# Shaping a minibinder for a Bradyrhizobium single-stranded DNA-binding protein

The target is a single-stranded DNA-binding protein from Bradyrhizobium, or possibly one domain of it. The site spans a set of strands and their connecting loops, where arginines and lysines sit among aromatic and small polar side chains.

Target sequence: MSIEAAFFGTLGRDAECKTSGAGKNYLRLNVRVGDGKDQQWITVAVFDDDALARADKMTKGARVYTEGRLSVSEWTGTDGAKRLGLSVMASHCRLAHIGRLKRDLDALAGRSF

Starting minibinder: QSALEFLRELARKFGIKESASAEPIEDEPGMPPFEERAAANLPEGLPEEKDIFDAFLERDKSGKTYYLVVLMKDGSERLYRLSDEQLRELRRLQ

Computed backbone of the complex, before any changes:
Amino acid sequence: MSIEAAFFGTLGRDAECKTSGAGKNYLRLNVRVGDGKDQQWITVAVFDDDALARADKMTKGARVYTEGRLSVSEWTGTDGAKRLGLSVMASHCRLAHIGRLKRDLDALAGRSF
Amino acid sequence: QSALEFLRELARKFGIKESASAEPIEDEPGMPPFEERAAANLPEGLPEEKDIFDAFLERDKSGKTYYLVVLMKDGSERLYRLSDEQLRELRRLQ
């Protein structure tokens, strides 16, 4: 049984390109969802070939859209605090170009008659 | 001993490698540090190799403490702080 999750978020660090022991390439991401006290960090493993091809553009601070299977775990940290971990194995992850789209729309508007 | 045997098996199966970057990872503010996310030691009852998708090393932001990151097939991650002896053993196997 699996829970499917879909979310927008912001990368906490540059995407890391990894190759598993079996030779499968994937990206490892740390995605922040929300802001302030309501923020949630999600660790993401991405198996989407299109995302892998764009790994160089998946940098710290980039906005991304993610879809995949959610896993929830609980652990005790070295400081003794109980933590919840959210992890997603993503079948789809793409750059979210909200600022780029707005700029493009502004440019088109400035050129119309 | 069982922790060292686990590490040897992981090295054989996954070729555990240090991060490609030699520099500490710079994180966005608010990202939990490895100290908050990791168990202090590799305890008995470690995950079965068959349930593991990948395993690799990361350094904390100081660059001095190493963590074994184990990505499980269910998507969850487990982080274990490595002792100097455990790190030395992994390096010997590489």

Every structure and outcome here is computed, so the verdicts describe predicted interface quality with no experiment behind them. Each step makes substitutions in the binder and is compared with the running best, at first the starting design. Target residues are labelled as such; all others are the binder's.

## The second strand and the long loop

Step 1 makes p.Asp54Ser and p.Arg81Tyr. Asp54, on strand 2, rests against target Ser20 and hydrogen-bonds to target Tyr26, while Arg81, on strand 4, grazes target Thr78. Is binding gained or reduced?

Prediction: Neither; it's about unchanged, and the running best stays. Ser54 loses the hydrogen bond, but the binder shifts and gains contacts with target Lys18, Thr19 and Ala22, which may compensate.

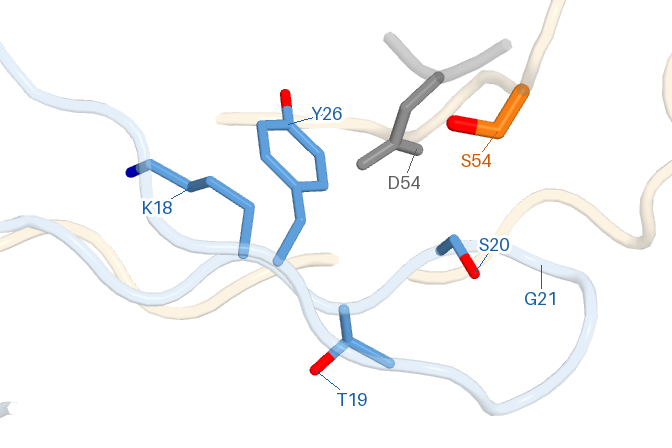
Binder p.Asp54Ser near target Ser20 and Tyr26, with the old side chain gray, the new one orange and target residues blue. Throughout, dashed lines are the polar contacts of just the one model drawn; the text counts only contacts that most of the models share.

Step 2 combines p.Asp27Asn, p.Glu28Phe and p.Gly30Ser in the long loop with p.Glu58Gln on strand 2. Between them, the three acids form salt bridges with target Arg13, Arg28 and Arg32, and Gly30's backbone bonds to target Trp41. Will the binder engage more strongly?

Prediction: No, about as strongly, so nothing is kept. Phe28 lies against target Arg32 and Lys60, and Ser19 and Ala20 gain hydrogen bonds to target Glu16, perhaps offsetting the lost bridges.

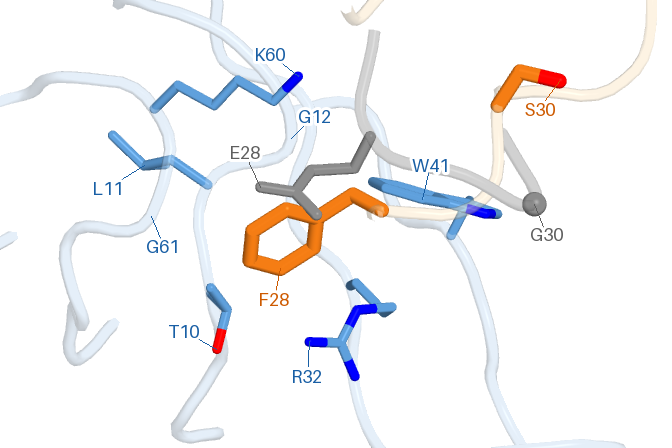
Binder p.Glu28Phe and p.Gly30Ser with target Arg32, Trp41 and Lys60.

Step 3 puts p.Phe56Lys and p.Glu58Ala on strand 2. Phe56 leans on target Lys18 and Arg28, and Glu58 pairs with target Arg13 and Arg28. Would this tighten or loosen the grip?

Prediction: Loosen it greatly, leaving no reliable bound structure. Step 2 tolerates a neutral residue at 58, so suspicion falls on trading a ring for a positive charge in an already positive patch, though neither substitution is tested alone.

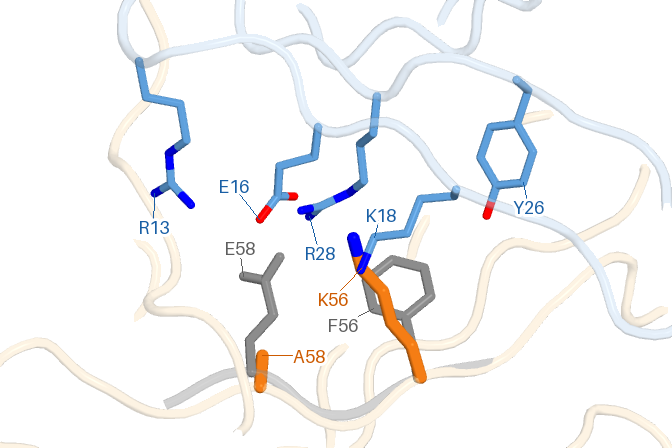
Binder p.Phe56Lys and p.Glu58Ala, overlaid on the earlier pose, with target Arg13, Lys18 and Arg28.

Step 4 tries p.Glu28Arg, p.Glu35Pro and p.Glu77Pro. In the loop, Glu28 pairs with target Arg32 and Glu35's backbone bonds to target Thr78; on strand 4, Glu77 pairs with target Arg28. Does the variant hold on as well as before?

Prediction: No, far less well, and its placement is uncertain. Arginine may be repelled by target Arg32 and Lys60, while Pro77 removes a salt bridge and could distort its strand.

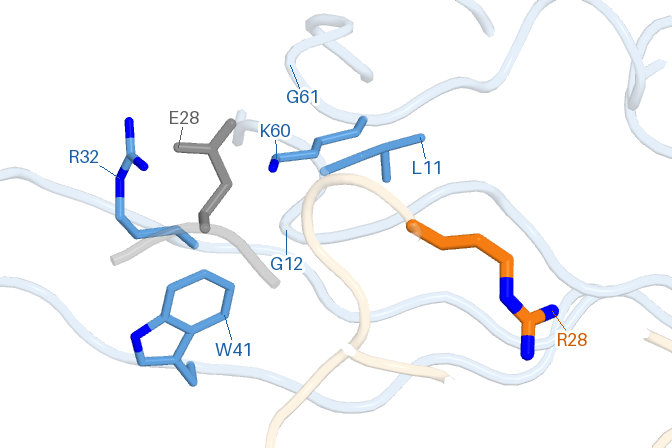
Binder p.Glu28Arg, overlaid on the earlier pose, with target Arg32 and Lys60.

Step 5 brings p.Phe53Tyr, p.Phe56Trp and p.Met72Glu. On strand 2, Phe53 nestles among target Ser20, Lys24, Tyr26 and Phe47, and Phe56 covers target Lys18 and Arg28. Met72, on strand 3, brushes target Met89. Is this a gain-of-binding variant?

Prediction: No, it is about neutral and is set aside. Both new rings keep most of the old contacts, suggesting that these positions accept other aromatics.

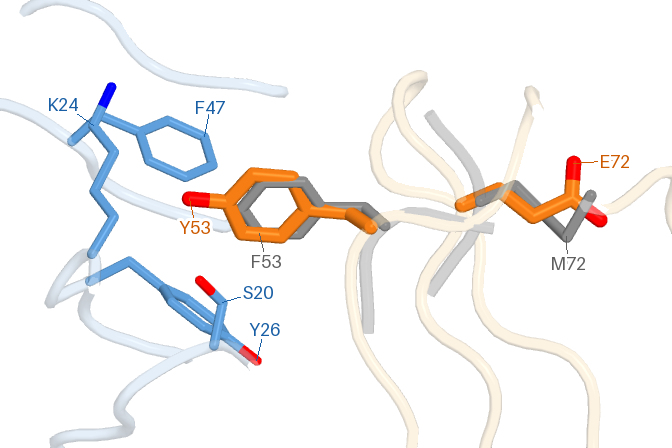
Binder p.Phe53Tyr and p.Met72Glu with target Ser20, Tyr26 and Phe47.

## The rim: helix, loop and fourth strand

Step 6 pairs p.Lys13Ile with p.Glu28Ala. Lys13, in the first helix, skims target Gly21, while Glu28 contacts target Gly12, Arg32 and Lys60. Does binding rise or fall?

Prediction: Neither, so the running best stands. Ala28 settles against target Trp41 and other loop contacts rearrange, which suggests the acid at 28 is dispensable.

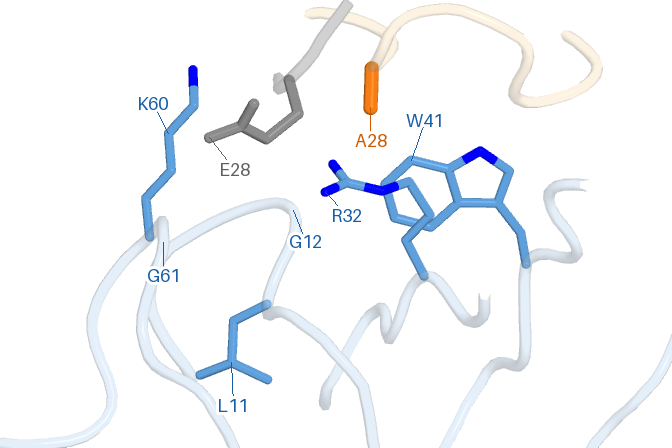
Binder p.Glu28Ala with target Gly12, Arg32 and Trp41.

Step 7 makes p.Phe14Trp in the helix and p.Glu26Asp in the loop. Phe14 only just reaches target Gly21, as Glu26 does target Gly12, Arg13 and Lys60. Will these let the binder engage more strongly?

Prediction: No, about as strongly, and neither is kept. Asp26 gains a salt bridge and a backbone hydrogen bond with target Lys60, while Trp14 finds no lasting partner. Competition from water may limit the value of such a charge pair.

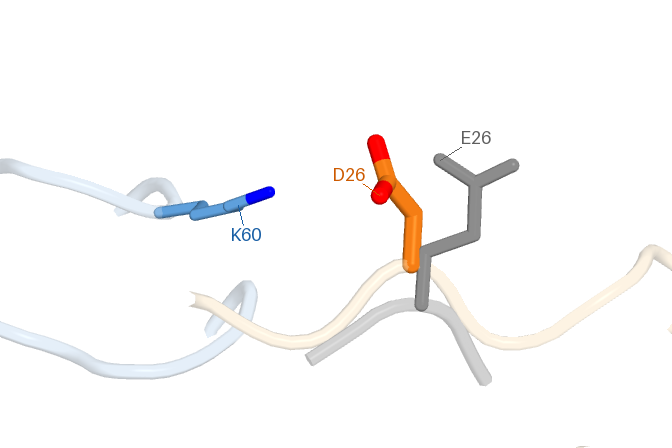
Binder p.Glu26Asp with target Lys60.

Step 8 tries p.Glu26Leu and p.Ser76Arg. Glu26 has those same light contacts, and Ser76, on strand 4, grazes target Ser71, Ser73 and Ser87. Would the grip tighten or loosen?

Prediction: Tighten, making this the running best. Leu26 has no steady partner and Arg76 touches the target only lightly, so their own contacts don't explain it. The effect may be indirect: Ser19 and Ala20 now bond to target Glu16, and Glu28 reaches target Trp41.

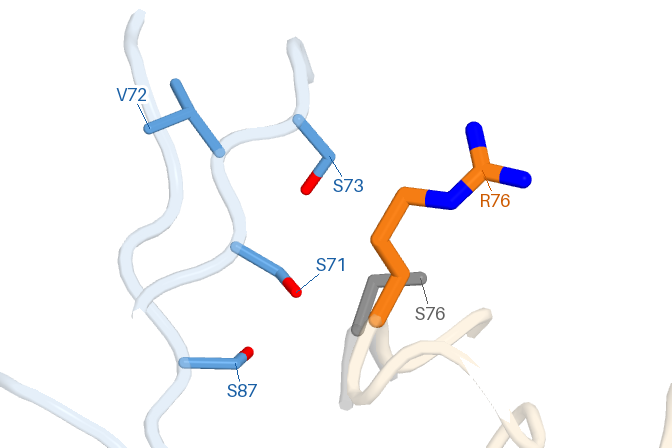
Binder p.Ser76Arg with target Ser71, Val72, Ser73 and Ser87.

Step 9 combines p.Asp27Glu, p.Glu28Pro, p.Phe34Tyr and p.Ala39Ser. Both loop acids currently pair with target Lys60, and Glu28 also with target Arg32. Phe34 in the loop and Ala39 on strand 1 lack stable contacts. Does this variant hold on as well?

Prediction: Yes, and even better, so all four carry forward. Pro28 sits against target Arg13 and Asn30, Glu27 and Tyr34 brush target Arg13, and Tyr34 also skims target Arg28. Proline may stiffen the loop in a useful shape, but the credit belongs to the set.

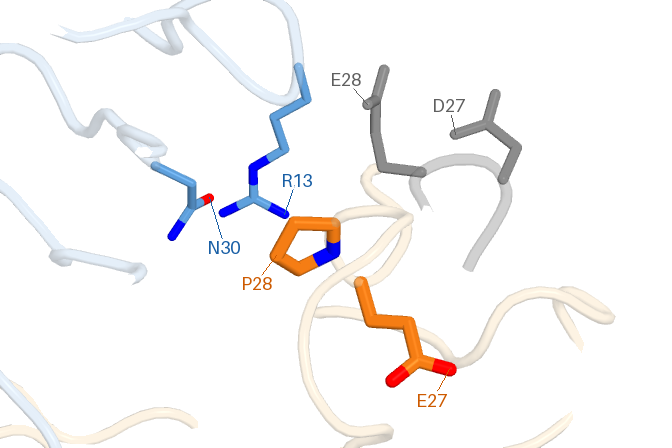
Binder p.Glu28Pro and p.Asp27Glu with target Arg13 and Asn30, the old binder overlaid on the new pose.

## Across the strand face

Step 10 makes p.Glu36Met, p.Phe53Leu, p.Asp54Glu and p.Glu58Leu. Loop residue Glu36 rests on target Trp75 and pairs with target Arg83. Phe53 and Asp54 both meet target Tyr26, and Glu58 bridges target Arg13 and Arg28. Should this count as a gain of binding?

Prediction: No, it is a large loss, with no dependable pose. Losing a ring and several salt bridges while lengthening a hydrogen-bonding side chain probably disturbs too much at once.

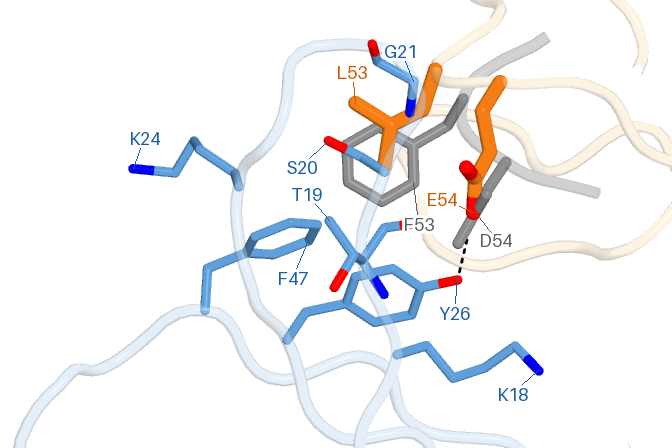
Binder p.Phe53Leu and p.Asp54Glu with target Ser20, Tyr26 and Phe47.

Step 11 brings p.Ile25Val, p.Tyr34Phe, p.Arg76Thr and p.Glu77Leu. Ile25 and Tyr34 graze target Arg13 from the loop, Arg76 now lies on target Ser71 and Ser73, and Glu77 meets target Arg28 and Thr43. Is binding gained or reduced?

Prediction: Sharply reduced, and the binder cannot be placed reliably. As in step 4, Glu77's salt bridge to target Arg28 is removed, a plausible but unproven common cause.

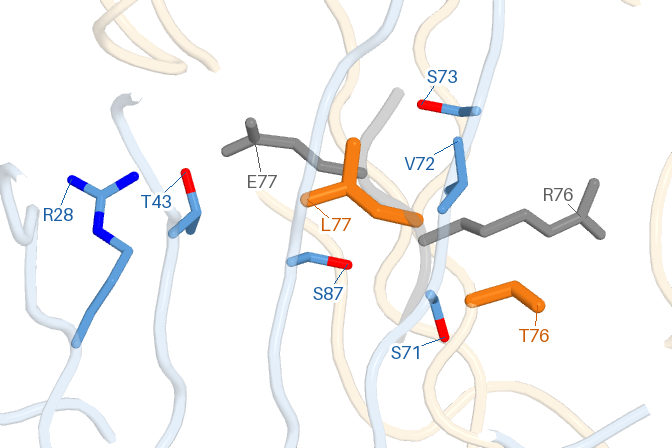
Binder p.Arg76Thr and p.Glu77Leu with target Arg28, Thr43 and Ser73.

Step 12 tries p.Leu26Met, p.Glu36Ile, p.Glu58Thr and p.Met72Ile. Leu26's backbone now bonds to target Arg13, Glu36 and Glu58 pair with target arginines, and Met72 brushes target Met89. Will the binder engage more strongly?

Prediction: No, much less strongly, with no clear bound arrangement. The same two acids disappear in step 10, hinting that this basic surface tolerates their joint loss poorly.

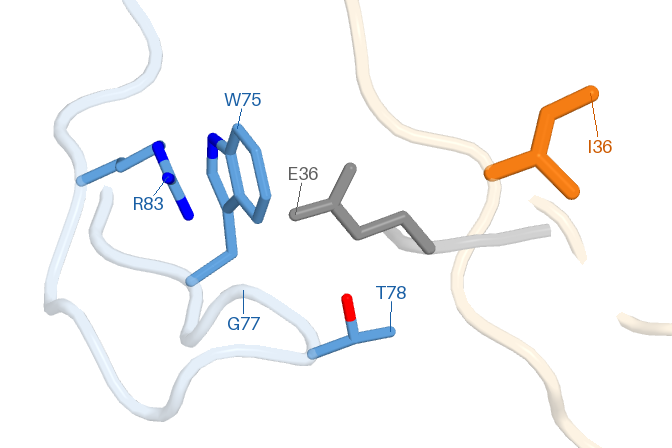
Binder p.Glu36Ile, overlaid on the earlier pose, with target Trp75 and Arg83.

Step 13 combines p.Glu27Ser, p.Glu36Thr, p.Arg37Glu and p.Leu71Glu. Glu27 skims target Arg13, Glu36 and strand 1's Arg37 lie against target Trp75, and strand 3's Leu71 meets target Tyr26. Would these tighten or loosen the grip?

Prediction: Loosen it severely, leaving no trustworthy contacts to read. A charge in place of leucine may be costly to bury, and packing around target Trp75 could suffer too.

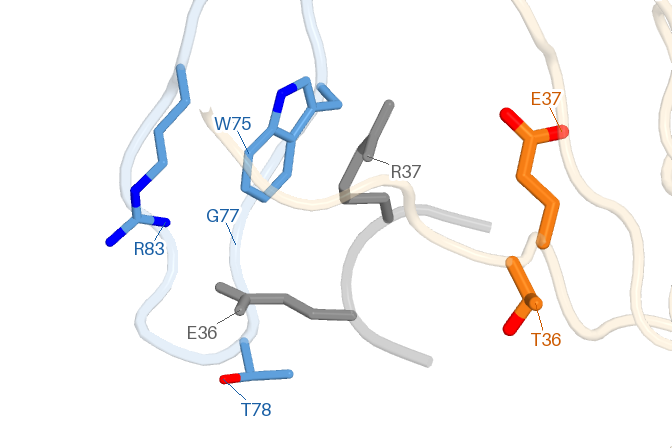
Binder p.Glu36Thr and p.Arg37Glu, overlaid on the earlier pose, with target Trp75 and Arg83.

## The third and fourth strands and the loops

Step 14 makes p.Glu23Pro, p.Pro43Leu and p.Arg76Val. The first two positions lie in loops without steady target contact, while Arg76 rests on target Ser71 and Ser73. Does the variant still hold on as well?

Prediction: Yes, better still, and it becomes the running best. Val76 meets target Ser73, and Asp74 gains packing against target Ser71. Valine's preference for strands may help, though Pro23 and Leu43 could contribute through loop shape.

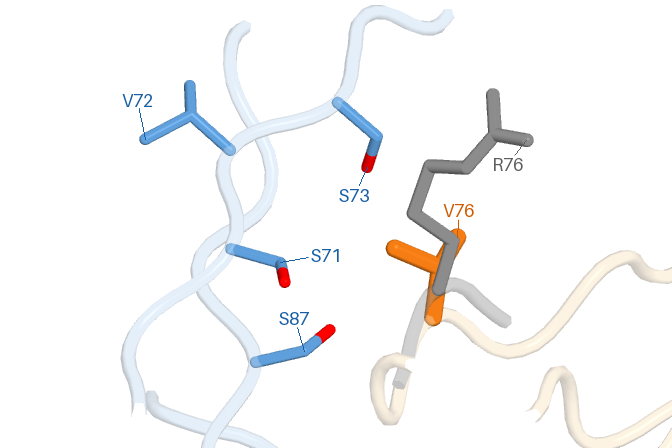
Binder p.Arg76Val with target Ser71 and Ser73.

Step 15 brings p.Pro32Ala, p.Asp54Val, p.Val69Tyr and p.Met72Leu. Loop residue Pro32 sits on target Trp75, and Asp54 bonds to target Tyr26. On strand 3, Val69 grazes target Arg28 and Met72 has no stable partner. Is this a gain-of-binding variant?

Prediction: No, it loses heavily and has no credible pose. Step 1 tolerates losing Asp54's hydrogen bond, so crowding by Tyr69, a poorly suited Val54 or the missing proline are likelier explanations.

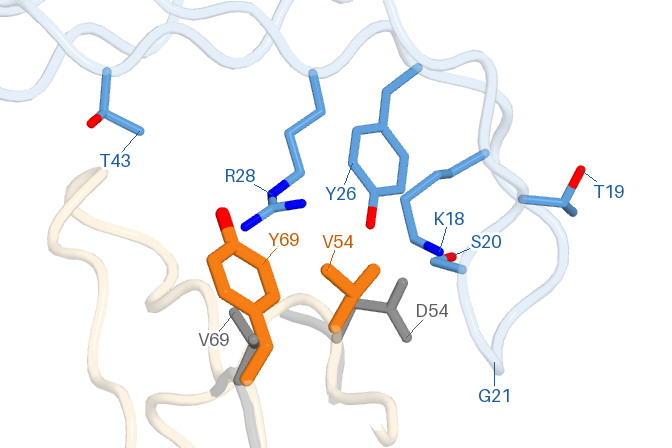
Binder p.Asp54Val and p.Val69Tyr, overlaid on the earlier pose, with target Tyr26, Arg28 and Thr43.

Step 16 changes two loop residues with p.Tyr34Lys and p.Asp74Asn. Tyr34 now hydrogen-bonds to target Arg28, and Asp74 meets target Ser71 through packing and a backbone hydrogen bond. Is binding gained or reduced?

Prediction: Reduced, so both are dropped. Asn74 keeps its contacts, but Lys34 has no steady partner and Gly30 loses its bond to target Trp41. Position 34 seems the likelier cause, since lysine would be repelled by the arginine that tyrosine reaches.

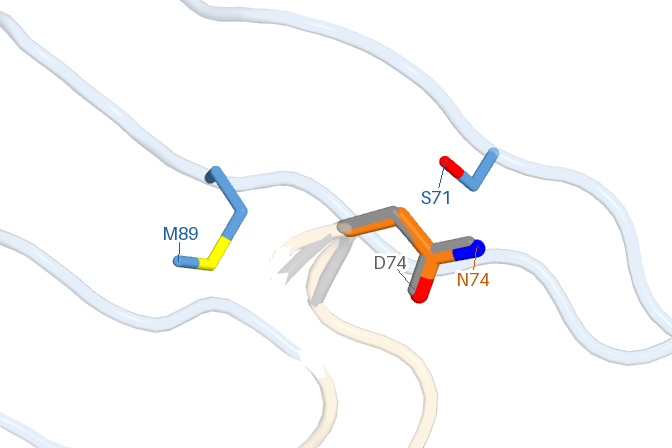
Binder p.Asp74Asn with target Ser71 and Met89.

## What this target wants

The overall best design comes from step 14 and is predicted to be far better than the start. It carries p.Glu23Pro, p.Glu26Leu, p.Asp27Glu, p.Glu28Pro, p.Phe34Tyr, p.Ala39Ser, p.Pro43Leu and p.Ser76Val.

Final sequence: QSALEFLRELARKFGIKESASAPPILEPPGMPPYEERASANLLEGLPEEKDIFDAFLERDKSGKTYYLVVLMKDGVERLYRLSDEQLRELRRLQ

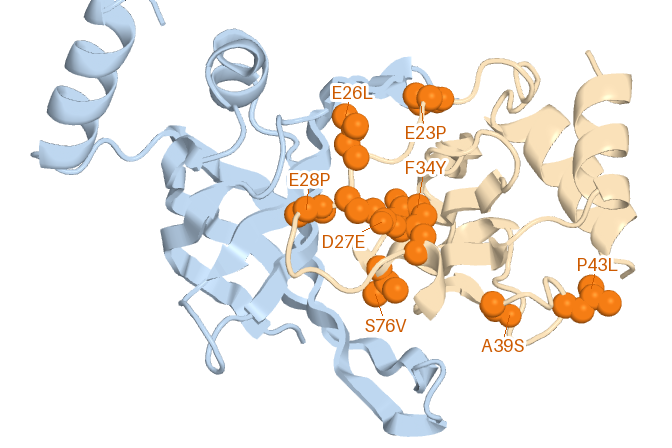
The final complex, with the target pale blue, the binder pale orange and side chains that differ from the start as orange spheres.

Because substitutions always come in groups, lessons about single positions are inferences. The predictions favor aromatic rings at binder position 53, against target Tyr26 and Phe47, and at 56, across target Lys18 and Arg28, with hydrophobic Leu71 also meeting target Tyr26. They favor surrounding target Arg28 with two acids, Glu58 and Glu77, and the hydrogen-bonding Tyr34, although glutamine is tolerated at 58 in one combination.

Around that core, the favored design lays Pro28 and Met31 against target Asn30 and Trp41, Pro32 and Arg37 against target Trp75, and a compact Val76 against target Ser73. The predictions argue against positive charges at binder positions 28, 34 and 56, a charge at 71, losing the acid at 77, or removing the acids at 36 and 58 together.